Fitting a nanobody to a Carboxylicivirga DUF2141 domain

This site posed a problem of mixed chemistry: covering greasy side chains on beta strands without stranding the charged and polar groups around them. The target was a DUF2141 domain-containing protein from Carboxylicivirga, possibly just one domain of it. All structures and binding effects here were computed, not measured.

Target: METVILSAKNRNEYVELTTGVKLVTIEVSRQNCKDVLLEVVDEQGQSKGKPLEKWLPQIKAKNIAGLRFMMNDFSTKPIEIKLTWK

Starting nanobody: DVQLVESGGGVVQPGGSLRLSCVASGYPFSKLAMGWYRQAPGKEREKVAHIYNEEFIAYADSAKGRFTISRDESKNTVYLQMNSLRPEDTAAYYCRAYAFRRNTEYWGQGTLVTVSS

Predicted starting complex, target first:
């Protein structure tokens, strides 16, 4: 399990996953997920970005290499995101 | 390196419209989060609009309902359509790009918008 914390002073995080990940489970408050973009990066370096709420509650893909989180430029409240993957 | 070139500024009357453009080069455009900022004389630079893609767009309160940000992937260009312009919109408008994989922001040189009678 990994926890990502975004705030006004730390608006961007990248989480590199272990090899062969196909499933990521995401726990975050629904109210807080509207202000976060999540970009899912595959092992070939291709990526797809959508609002975090569109990924909930799980990401299923062929190969997931990393997750990039970006907080909305206008948001000021801290956001905590809990991740579990396999 | 990443270069941003703004255009489309000018002088317009109150109630008029302008469309600003910003062409990005030196980095894959799809991997840039784009935005528009502005700075009036004697004031701090302020956020106007932000776009990553069509599903992740945000506006400052002063811009909502009047300004529209958009991007064209085929032209590596972000736009700011400004309608119902007011004298208080007078400012230098700056394009901002954020490269997520570099954790780095880039700025254009700005384009001047003047709204006056």

Numbering is sequential along each chain, not by an antibody scheme, and every substitution was in the nanobody.

The E54→A + F56→W + A58→F + F100→I variant was predicted to grip the target more tightly than the start, which had no reliable pose. In CDR2, W56 lay across target D35, V36, L37, P51, M70, M71 and N72, while F58 met target N72 and F74. In CDR3, I100 packed against target R68 and M70, its backbone hydrogen bonding to N12. A54 made no lasting contact. Large rings plausibly suited this partly hydrophobic surface, though no substitution could be credited alone. All four were kept.

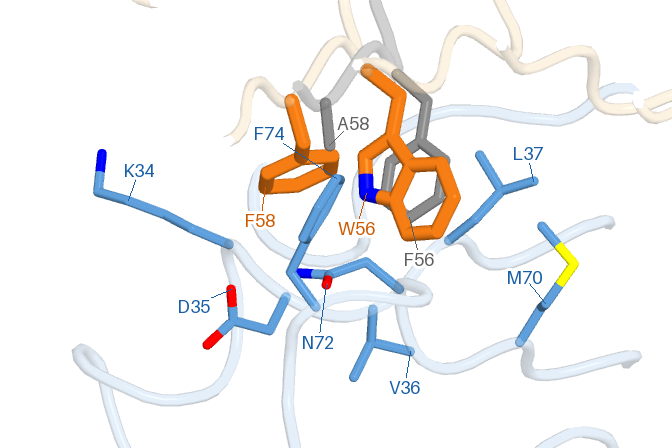
F56→W and A58→F near target L37, M70 and F74, with old side chains gray, new ones orange and target residues blue. Only one of the repeated predictions is pictured each time, with dashes for its possible hydrogen bonds; a bond that most other predictions lack is treated as absent in the text.

Modeling Y52→H + F58→M + R96→V + Y98→F suggested severely impaired binding, with no dependable pose. Y52 had rested on target L37 and G49 and hydrogen bonded to E39. In CDR3, R96 had formed a salt bridge with target D73, and Y98 a hydrogen bond with N12. These polar links and the F58 ring all changed together, so the cause was unclear.

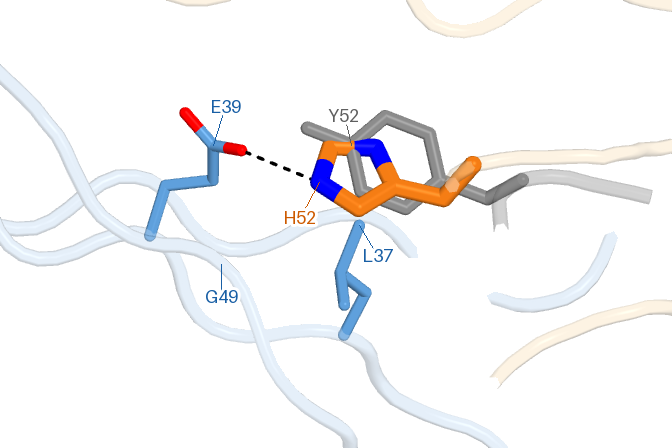
Y52→H beside target L37, E39 and G49.

Comparing F58→K with the best design so far, the predicted advantage went to the existing design. The variant had no settled pose. A flexible, charged lysine was probably a poor replacement for a flat ring against target N72 and F74.

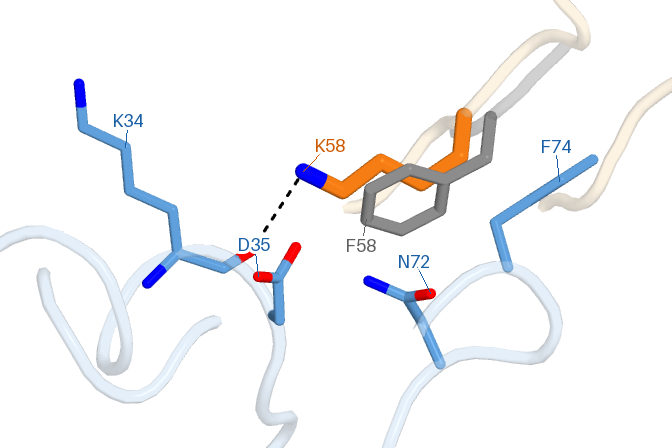
F58→K near target K34, D35, N72 and F74.

With Y52→F + I100→V present, the binder's hold was expected to loosen, and the pose became uncertain. Phenylalanine lacked the hydroxyl that reached target E39, and valine offered less surface to target R68 and M70. The pair could not show which loss mattered.

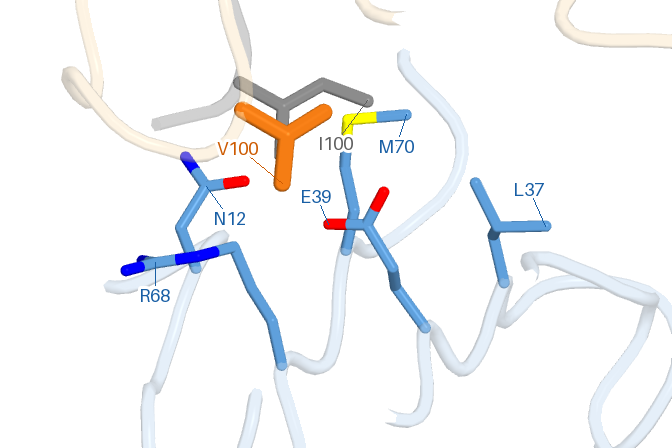
I100→V among target N12, R68 and M70.

For predicted binding, Y98→N was about neutral. N98 still touched target M70 but lost the hydrogen bond to N12, as did the I100 backbone. Binder N103 bonded to N12 instead, and binder H50 gained packing on target F74, which may have compensated. The substitution was not kept.

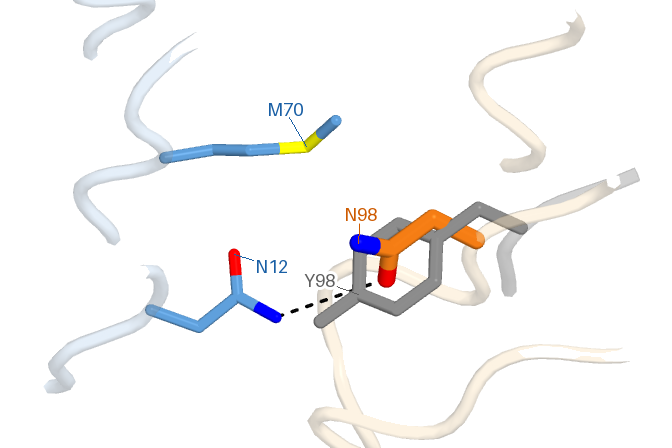
Y98→N beside target N12 and M70.

The modeled grip of the Y52→S variant loosened sharply, leaving no trustworthy pose. Serine retained a hydroxyl but was probably too short to cover target L37 and G49 or reach E39, pointing to a need for the ring's bulk.

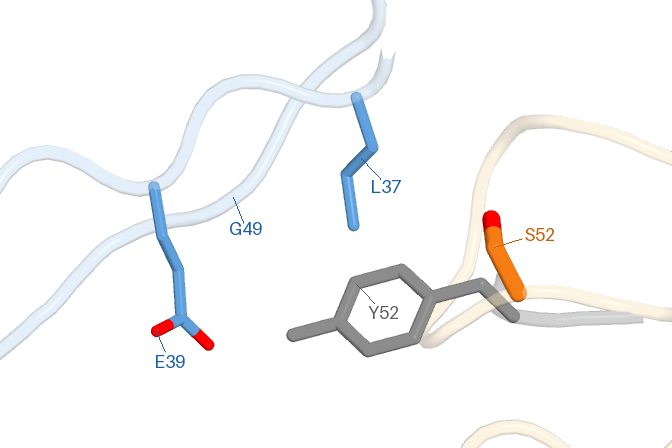
Y52→S, overlaid on the earlier design's pose, near target L37, E39 and G49.

W56→I + R101→D appeared in the model to impair binding greatly, and no clear pose emerged. Isoleucine could hardly span the tryptophan's broad patch. Binder R101 had packed against target R68 despite their like charges, so aspartate might have seemed attractive, but any benefit failed to rescue the pair.

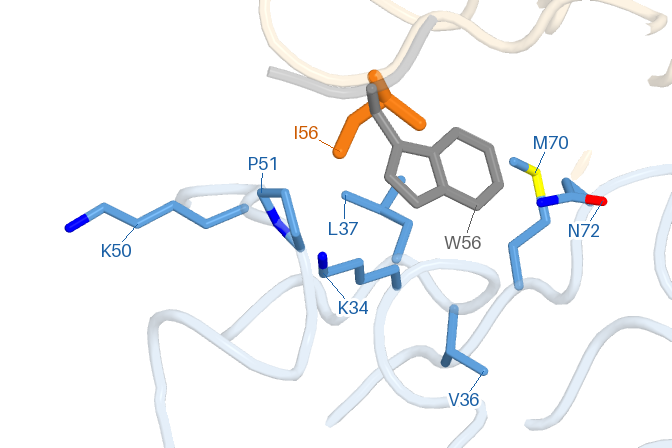
W56→I near target V36, L37, P51, M70 and N72.

Between Y52→D and the best design so far, the prediction heavily favored the latter. The variant could not be placed confidently. Aspartate removed the ring from target L37 and put a negative charge near target E39, both likely penalties.

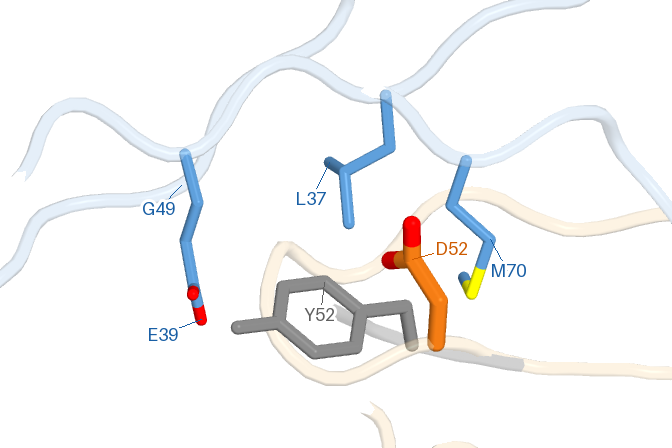
Y52→D, overlaid on the earlier design's pose, near target L37, E39, G49 and M70.

Given Y52→D + F58→Y + Y59→W + Y98→F, the hold was predicted to weaken greatly, again without a reliable pose. Y59 had only grazed target F74. Since Y52→D alone had been so damaging, little could be learned about the other three.

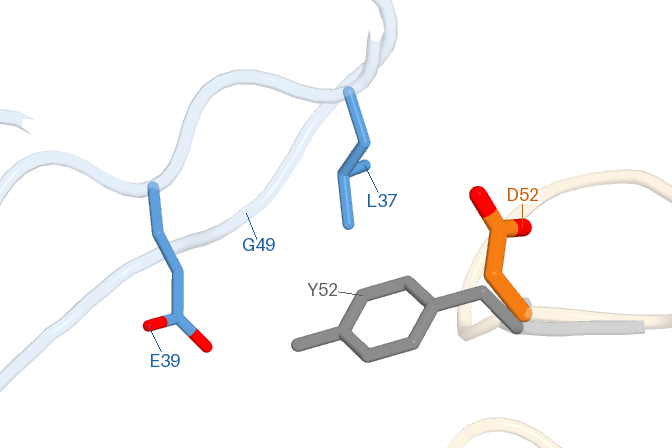
Y52→D from this combination, overlaid on the earlier design's pose, beside target L37, E39 and G49.

For computed binding, N53→I + Y59→L + R96→N + I100→T was highly detrimental, and the pose was unresolved. Isoleucine could not reproduce N53's hydrogen bond to the target G49 backbone, asparagine lacked the charge to pair with target D73, and threonine offered target M70 less hydrophobic surface. Any of these could have contributed.

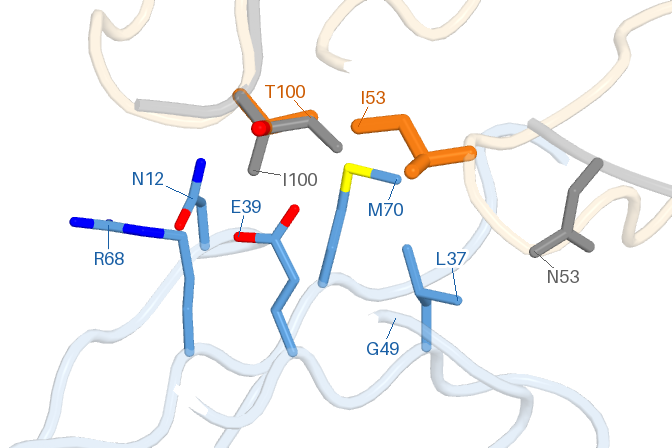
I100→T and N53→I, overlaid on the earlier design's pose, near target N12, G49, R68 and M70.

The predicted grip of the A33→L variant tightened greatly. This CDR1 position only brushed target M70 before and after, so direct contact did not explain the gain. Elsewhere, binder K31 gained a hydrogen bond to the target S47 backbone, while binder H50 bonded to the D73 backbone and packed on F74. Leucine may have braced neighboring residues. This became the best design so far.

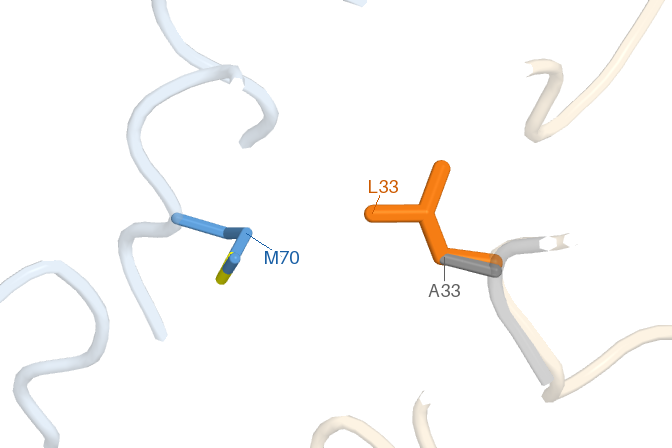
A33→L beside target M70.

When H50→Y + R101→N was modeled, binding appeared impaired. In CDR2, Y50 kept the bond to the target D73 backbone and added one to N72. N101 bonded to target R68, replacing R101's bond to the G45 backbone, and binder E55 gained a salt bridge with target K54. However, binder K31, Y37 and W56 lost their hydrogen bonds to target S47, D73 and K34, respectively. Local gains perhaps came at the cost of overall seating.

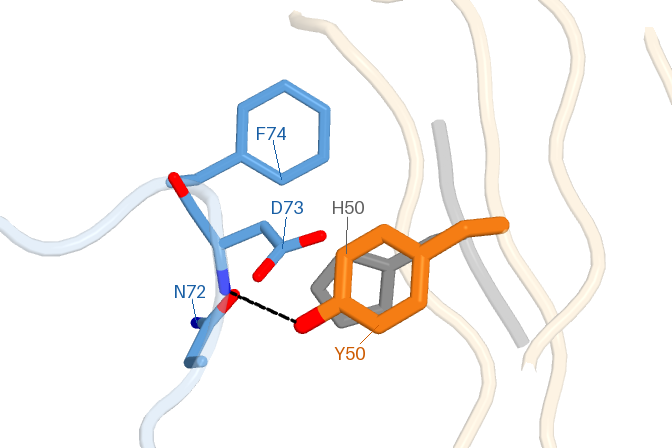
H50→Y beside target N72, D73 and F74.

Setting Y52→F + R102→D against the best design so far gave the variant the predicted advantage. F52 still covered target L37 and G49 without the hydrogen bond to E39, so the hydroxyl was dispensable here. CDR3 position 102 made no steady contact in either form, and the contacts did not explain the improvement. Both substitutions were carried forward. The earlier loss with Y52→F may have reflected I100→V or the absence of L33.

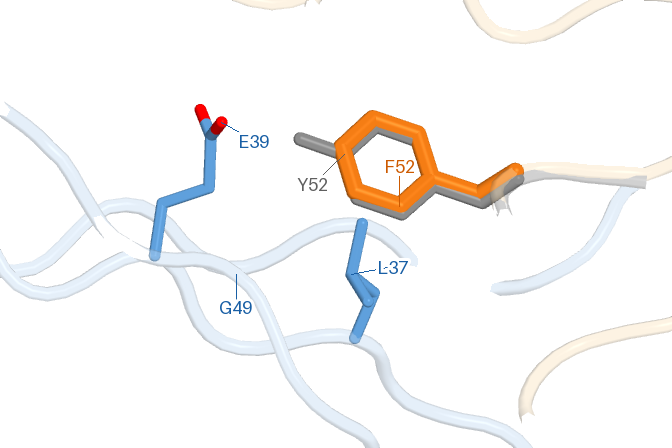
Y52→F beside target L37, E39 and G49.

Once L33→A + H50→I was present, the modeled hold loosened markedly. A33 still grazed target M70. I50 packed on target N72 and F74 but could not hydrogen bond to the D73 backbone. Binder W56 also lost its bond to the target K34 backbone, though binder A60 gained contact with F74. Undoing the helpful leucine probably contributed, leaving the isoleucine's share uncertain.

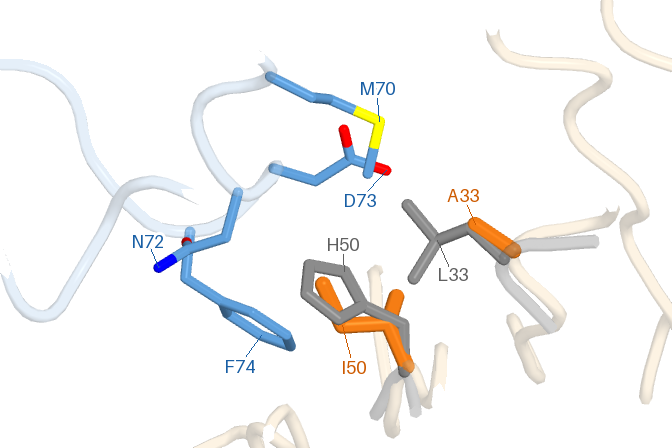
H50→I and L33→A near target M70, N72, D73 and F74.

For predicted binding, F52→R + N53→Y was very detrimental, with no convincing pose. Arginine might have paired with target E39, but it put a charge where a ring had covered L37. Tyrosine meanwhile replaced the small amide that bonded to the target G49 backbone. Either could have upset the fit.

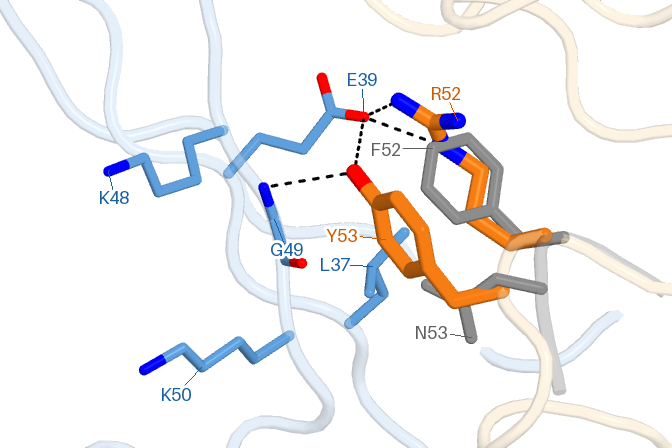
N53→Y and F52→R near target L37, E39, G49 and K50.

The grip of the W56→F + F58→A variant was computed to loosen greatly. F56 lost contact with target P51 and M71 and, lacking the indole NH, the bond to the K34 backbone. A58 touched target F74 but no longer N72. Binder H50 lost its bond to target D73, and F52 left G49. Binder L33 gained packing on M70, and binder K47 bonded to the D73 backbone but sat near the like-charged target R11. Shrinking both side chains apparently unsettled the wider interface.

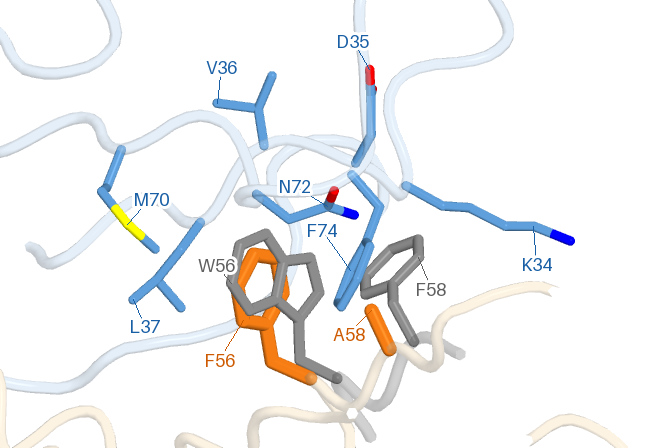
W56→F and F58→A near target K34, L37, M70, N72 and F74.

The best design overall carried A33→L + Y52→F + E54→A + F56→W + A58→F + F100→I + R102→D. It had a confidently modeled interface and was predicted to bind far better than the start.

Final nanobody: DVQLVESGGGVVQPGGSLRLSCVASGYPFSKLLMGWYRQAPGKEREKVAHIFNAEWIFYADSAKGRFTISRDESKNTVYLQMNSLRPEDTAAYYCRAYAIRDNTEYWGQGTLVTVSS

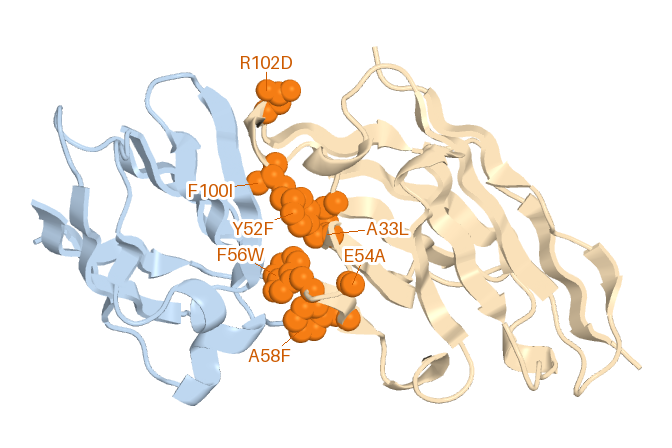
The final complex, with the target pale blue, the binder pale orange and side chains differing from the start as orange spheres.

The predictions favored an aromatic CDR2: tryptophan at binder position 56 over target L37 and M70, phenylalanine at 58 against target N72 and F74, and phenylalanine or tyrosine at 52 over target L37 and G49. Leucine at 33 gave the clearest single gain, probably indirectly. Binder I100 covered target R68 and M70, while position 98 tolerated asparagine.

Around that core, the favored design had binder H50, Y37 and R96 engaging target D73, binder N53 and K31 bonding to the target backbone at G49 and S47, and binder E55 pairing with target K54. None of these was tested alone. The predictions argued against small or charged residues at 52, lysine at 58, and shrinking 56 and 58 together.